# Side-chain changes in a minibinder against a DUF2732 protein

The target is a DUF2732 domain-containing protein from Enterobacterales: MKSFPDPIFTPVAENIKANREDERKTLLDGFAYRLRTISHKALRQKMTPTEIYHLLNGEAERIENEAGELNHV

The starting binder, 83 residues long: SPILKRAARRIINLAKDLIKAAKEAKKKGLFDKEIVLGYLDEFKDIAERNIFALKMAGEDKDVKKFRKLSKKLIKEIEKVINS

Folding the sequences together gives this model.
Amino acid sequence: MKSFPDPIFTPVAENIKANREDERKTLLDGFAYRLRTISHKALRQKMTPTEIYHLLNGEAERIENEAGELNHV
Amino acid sequence: SPILKRAARRIINLAKDLIKAAKEAKKKGLFDKEIVLGYLDEFKDIAERNIFALKMAGEDKDVKKFRKLSKKLIKEIEKVINS
């Protein structure tokens, strides 16, 4: 049974763990950023309620498709 | 964007740590190619998860920039493995 030399690669393992622990925050930050972008676009372009409805449903579909792609890494 | 900047710093730091560790292992005669390739696979997985976050942000330019950075770092790591 092989084991990795802990002292040499310990910083790598710790960095990997930190990156994986931060994944949820990074995803939520991306989603929040997109919502703000959509909000500004709707206001700037003076979108009608119907236009906003289609914009939001389109974004929901895009997000659902992106979530499905994560499982196929 | 702030998401791109954070993601880029994270994978640069990880690549830097992996390169340093791989070079040290070679100097000490402790280099195991299969183990270092395993860490490279972890690096690639982390890079893809950051790409997903950038796609959530809707910034196609940022996704493209990050993929170029990731490919460059992977090549640098592979050079150390194969040196």

The site is mostly helical. It runs from a hydrophobic patch on the target (I8, F9, V12, I16), through a polar stretch (N19, R20, D22, E23), to a second hydrophobic patch (L27, F31, Y33, I63, L70). The binder covers it with helices 1 and 2.

All structures and effects on binding here are computed, not measured. Mutations are always in the binder, and each variant is built on and compared with the baseline, the best design so far.

## 1. V36->L and A57->I

Both positions are in helix 2: V36 rests on target F9, and A57 on target G30 and Y33. Carrying both mutations, the binder is predicted to attach less firmly. The larger side chains keep the same partners, while binder L18 loses target F9 and binder I3 loses target Y33. Crowding is plausible, though either mutation could be responsible.

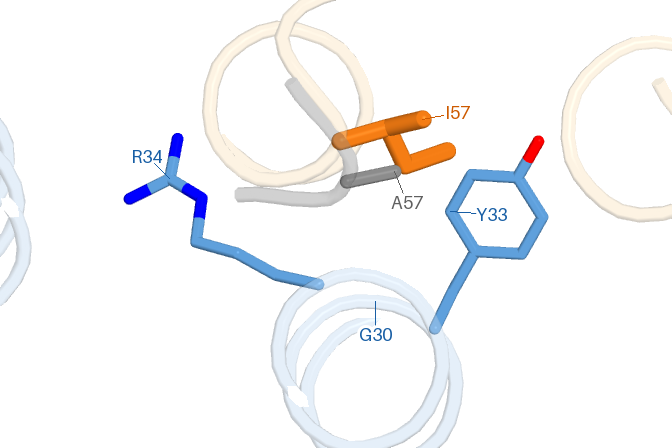
A57->I beside target G30, Y33 and R34, with the old side chain gray, the new one orange and target residues blue. The close-ups each come from a single predicted structure, whose polar contacts are dashed; the text counts only contacts that most of the models share.

## 2. R10->Y and M56->W

R10, in helix 1, touches target N19, forms a salt bridge with D22 and hydrogen-bonds to T26. M56, in helix 2, lies against target F31 and I63. In the model, this pair sharply reduces binding. Y10 trades the salt bridge for a hydrogen bond, and W56 keeps methionine's partners. The cost may come from the lost charge, the bulky indole or both.

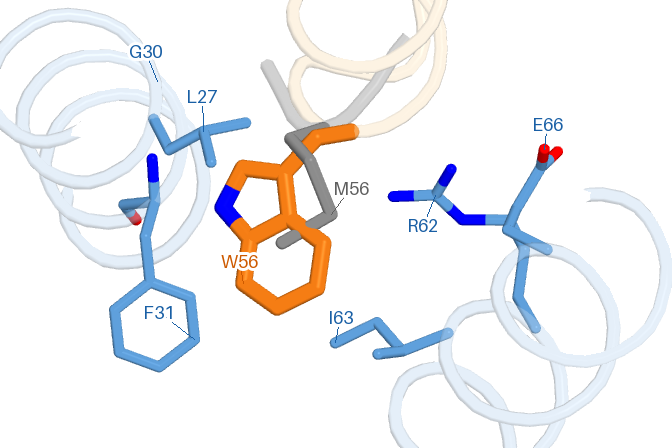
M56->W among target L27, F31, R62 and I63.

## 3. M56->I

Here M56, the neighbor of target F31 and I63, changes alone. For this variant, predicted affinity improves, and it becomes the baseline. I56 keeps both partners, adds target L27 and makes a backbone hydrogen bond with target R62, although binder K55 loses its salt bridge to target E69. A compact, beta-branched side chain probably fits this patch better than flexible methionine.

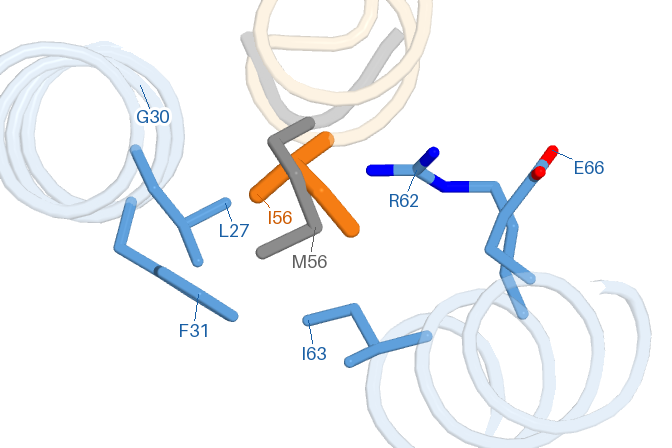
M56->I among target L27, F31, R62 and I63.

## 4. A57->W

A57 sits against target G30. The computed call for tryptophan here is a large loss. W57 reaches target G30, F31 and R34, but binder I3 comes away from target Y33, and binder A53 from target T26. Glycine lets a neighboring helix approach closely, so a big rigid ring may disturb that fit.

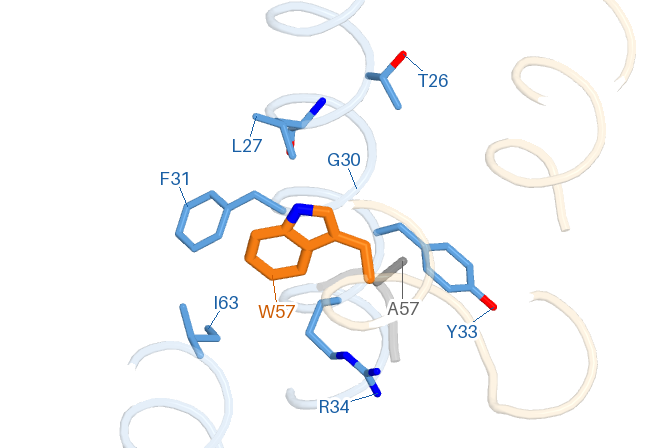
A57->W near target G30, F31, Y33 and R34.

## 5. N13->S and I35->K

N13, in helix 1, only grazes target N15, and I35, in helix 2, hardly reaches target K2. With both mutations, the binder is expected to attach more firmly, and they join I56 in the baseline. S13 hydrogen-bonds to target N15, while K35 forms a salt bridge with target D6 and lies against F9. Lysine seems well suited, offering a charged tip to the acid and a hydrocarbon stem to the ring, but the two contributions cannot be separated.

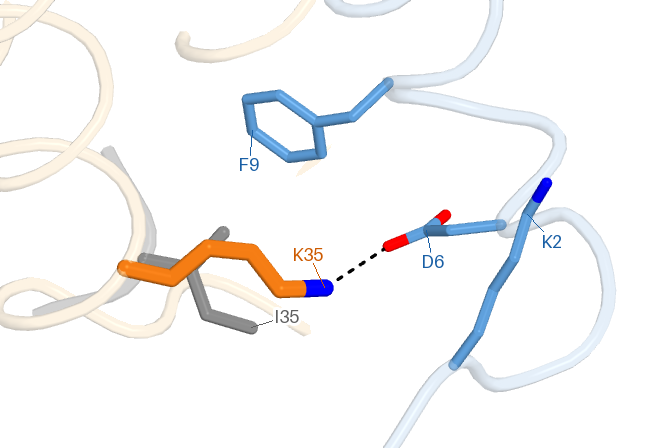
I35->K with target K2, D6 and F9.

## 6. A57->E

In this baseline, A57 contacts target G30 and Y33. Glutamate does not appreciably alter predicted binding, so alanine stays. E57 keeps target Y33, gives up G30 and gains no salt bridge. Its flexible, polar side chain may be able to turn toward solvent, which would explain why this increase in size is tolerated.

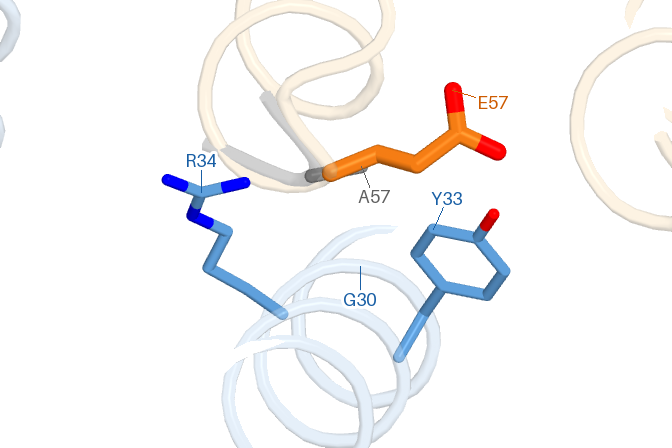
A57->E beside target G30, Y33 and R34.

## 7. I56->L

I56 nestles among target L27, F31 and I63. For the leucine variant, modelled affinity declines. L56 retains target L27, I63 and the backbone hydrogen bond with R62, but loses F31 in this model. Since the two residues are isomers, the position of the branch likely matters, beyond hydrophobicity alone.

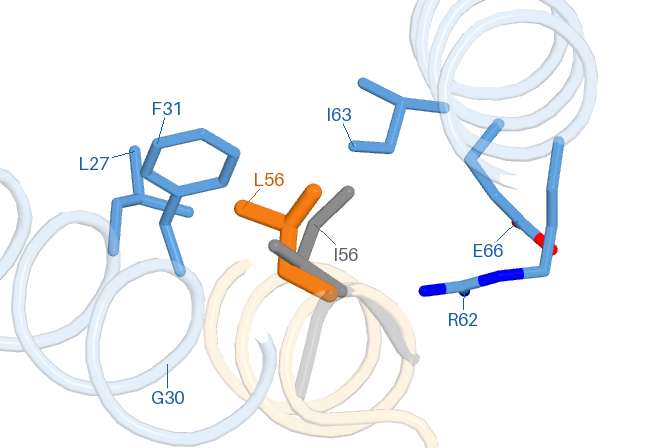
I56->L among target L27, F31, R62 and I63.

## 8. V36->W

V36 is one of several binder residues around target F9. The prediction for tryptophan is a loss of binding. W36 touches target V12 as well, but binder A21 and A25 both lose F9, and binder K35 loses its salt bridge to target D6. One large residue appears to displace several useful contacts.

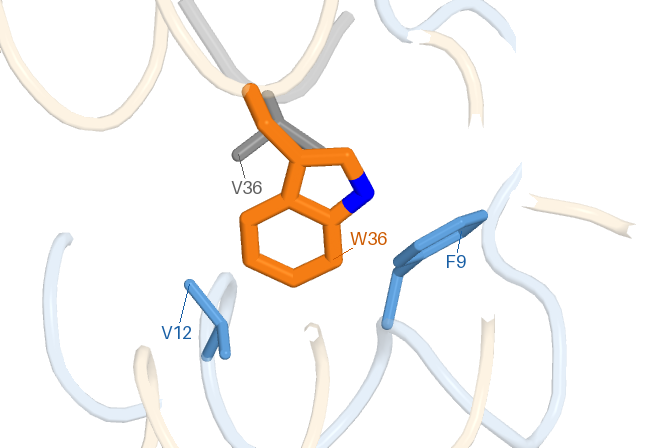
V36->W with target F9 and V12.

## 9. R6->E and Y39->F

R6, in helix 1, forms salt bridges with target D22 and D29. Y39, in helix 2, covers target F9, V12 and I16. Carrying this pair, the binder is predicted to hold less firmly. F39 keeps tyrosine's partners, whereas E6 has no lasting target contact. Reversing a charge next to acidic residues is the likelier cause, though the missing hydroxyl could also matter.

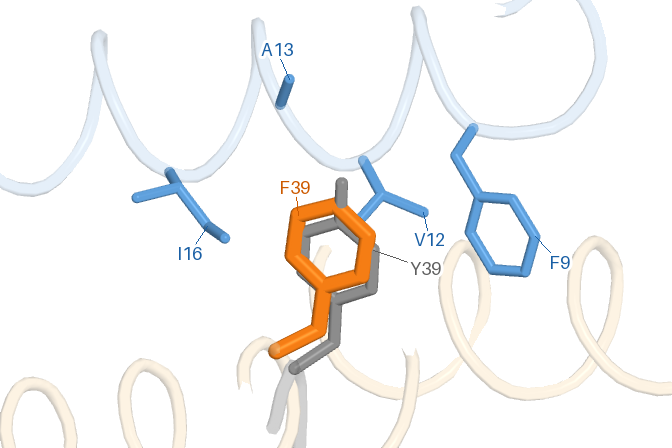
Y39->F against target F9, V12, A13 and I16.

## 10. D17->K and F52->S

D17, in helix 1, hydrogen-bonds to target N15, and F52, in helix 2, spans target L27, E66, A67 and L70. Together the mutations reduce computed binding. K17 touches target P11 and N15 without the hydrogen bond, and S52 reaches only target L70. Binder I56 also loses target L27 and I63. Both the thinner hydrophobic cover and the lost bond may contribute.

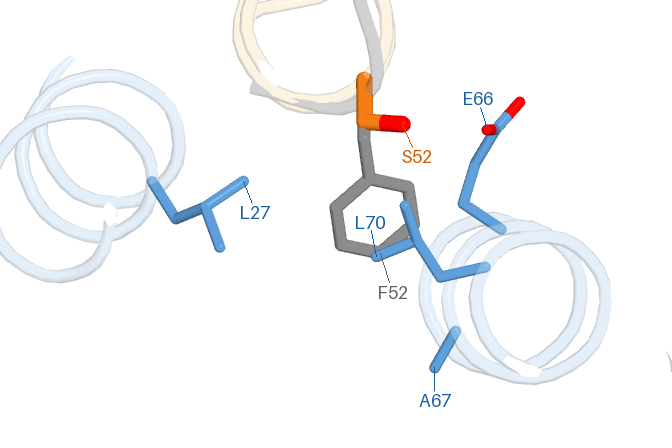
F52->S with target L27, E66, A67 and L70.

## 11. I3->R

I3, early in helix 1, leans on target D29 and Y33. For this variant, predicted affinity holds about steady, and the baseline is unchanged. R3 keeps target Y33 and forms a salt bridge with D29. An ion pair at the edge of an interface may gain little over contact with water.

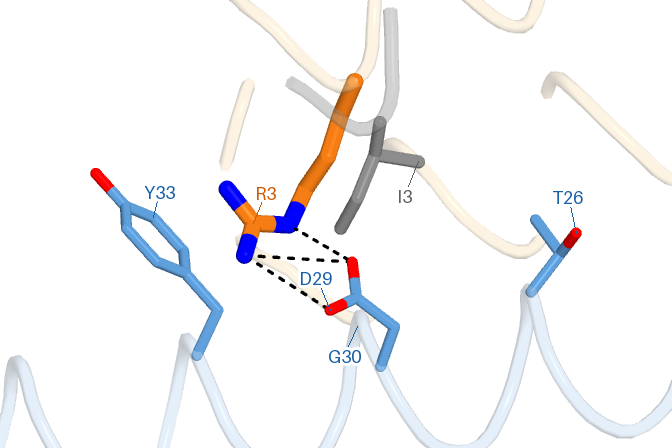
I3->R near target T26, D29, G30 and Y33.

## 12. S1->L

S1, at the binder's N-terminus, just brushes target Y33. The computed call is essentially no change, so serine stays. L1 settles against target Y33 while binder I3 loses it, suggesting that one contact simply replaces another.

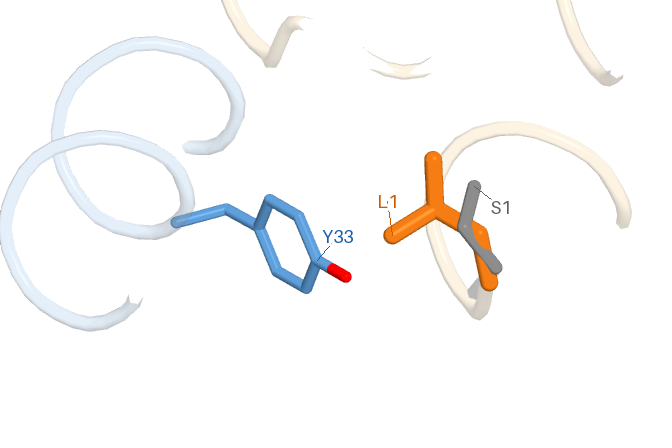
S1->L beside target Y33.

## 13. K28->V and N50->H

K28, in helix 1, makes only glancing contact with target I8, as does N50, in helix 2, with target T26. With these mutations, the binder is expected to attach less firmly. Both new residues remain marginal, so their own contacts do not explain the result. The effect may be indirect, as binder R6 loses its salt bridge to target D29 and binder D17 its hydrogen bond to target N15.

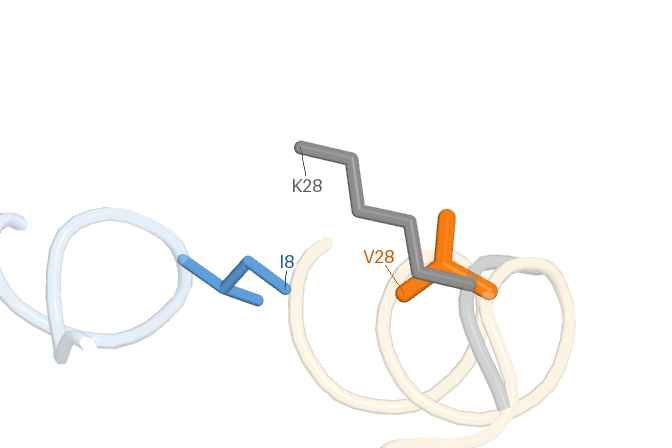
K28->V near target I8.

## 14. A25->M and I56->L

A25, in helix 1, lies against target I8 and F9, and I56 against target L27, F31 and I63. This combination greatly reduces predicted binding. M25 keeps alanine's partners. L56 keeps those of isoleucine, including F31 this time, and adds target G30, while its backbone hydrogen bond moves from target R62 to R34. The drop exceeds that for I56->L alone, so methionine probably adds a penalty, perhaps through crowding.

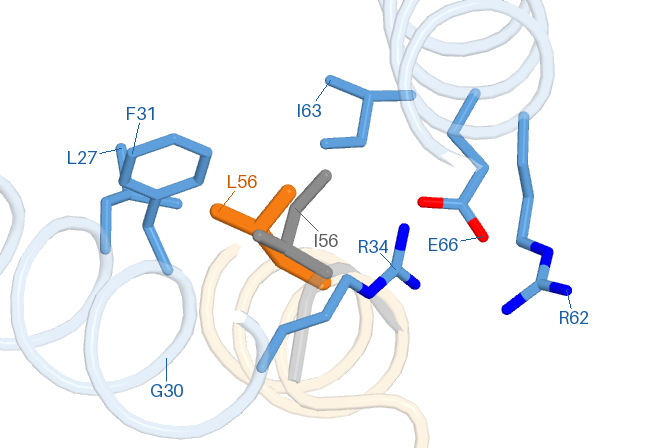
I56->L among target L27, G30, F31, R34 and I63.

## 15. I46->M

I46, midway along helix 2, contacts target I16, N19 and R20. For the methionine variant, computed affinity declines. M46 has the same partners, but binder S13 loses its hydrogen bond to target N15 and binder R6 its salt bridge to target D29. The stiffer isoleucine may seat the binder better, although the local contacts do not settle this.

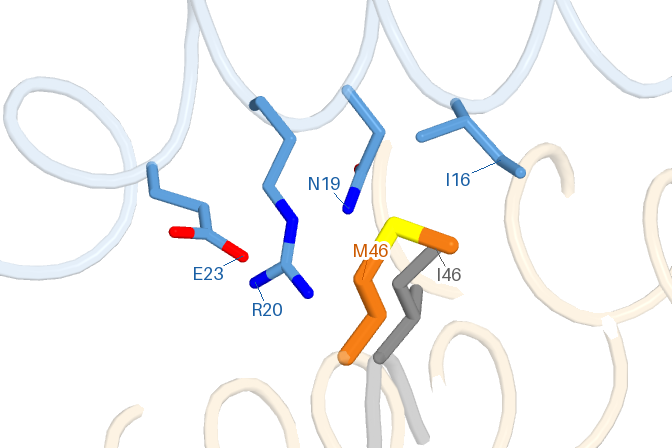
I46->M with target I16, N19, R20 and E23.

## 16. A21->M and K35->A

A21, in helix 1, touches target I8 and F9, while K35 engages target D6 and F9. The predicted call for the pair is a loss. M21 shifts to target F9 and V12, A35 makes no stable contact, and binder A25 and V36 both lose target F9. Removing the salt bridge and crowding the patch are both plausible causes.

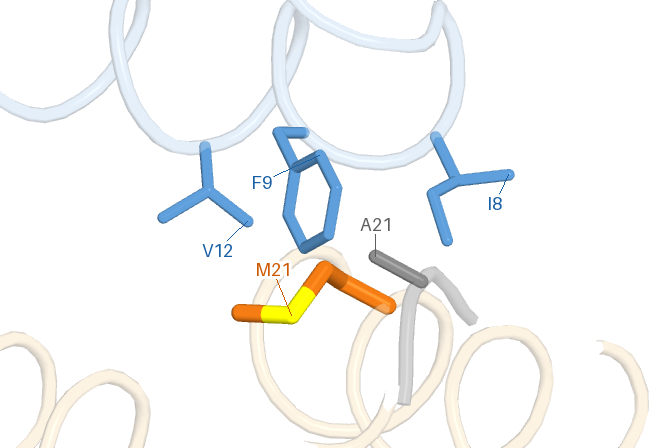
A21->M with target I8, F9 and V12.

## The best design and what this target wants

The best design is variant 5, which carries N13->S, I35->K and M56->I and is predicted to bind far better than the start: SPILKRAARRIISLAKDLIKAAKEAKKKGLFDKEKVLGYLDEFKDIAERNIFALKIAGEDKDVKKFRKLSKKLIKEIEKVINS

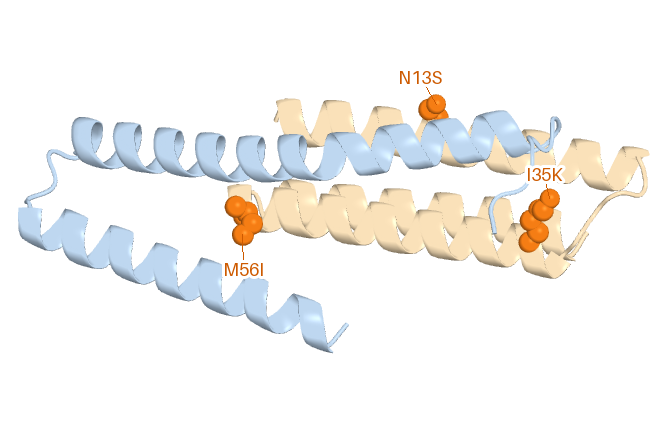
The final complex, with the target pale blue, the binder pale orange and the side chains that differ from the start as orange spheres.

Around target I8, F9 and V12, the predictions favor a close-fitting cluster of binder L18, A21, A25, V36 and Y39. Keep positions 21, 25 and 36 small, though only 36 is tested alone. Beside them, lysine at 35 can reach target D6, and it is favored together with serine at 13.

Across the middle, the models favor isoleucine at binder position 46, flanked by polar residues: S13 and D17 for target N15, R6 and R10 near target D22 and D29, and the untested E42 and D45 for target R20. Variants that remove or reverse charges here fare worse in the predictions, though each carries a second mutation.

At the patch around target L27, F31 and I63, the clearest predicted preference is isoleucine at binder position 56, over methionine or leucine. The models also support keeping an aromatic residue at 52 and alanine at 57, where glutamate is tolerated but bulky hydrophobic residues are best avoided. New contacts at the binder's N-terminus bring no predicted gain, and larger side chains within the interface often cost their neighbors contacts.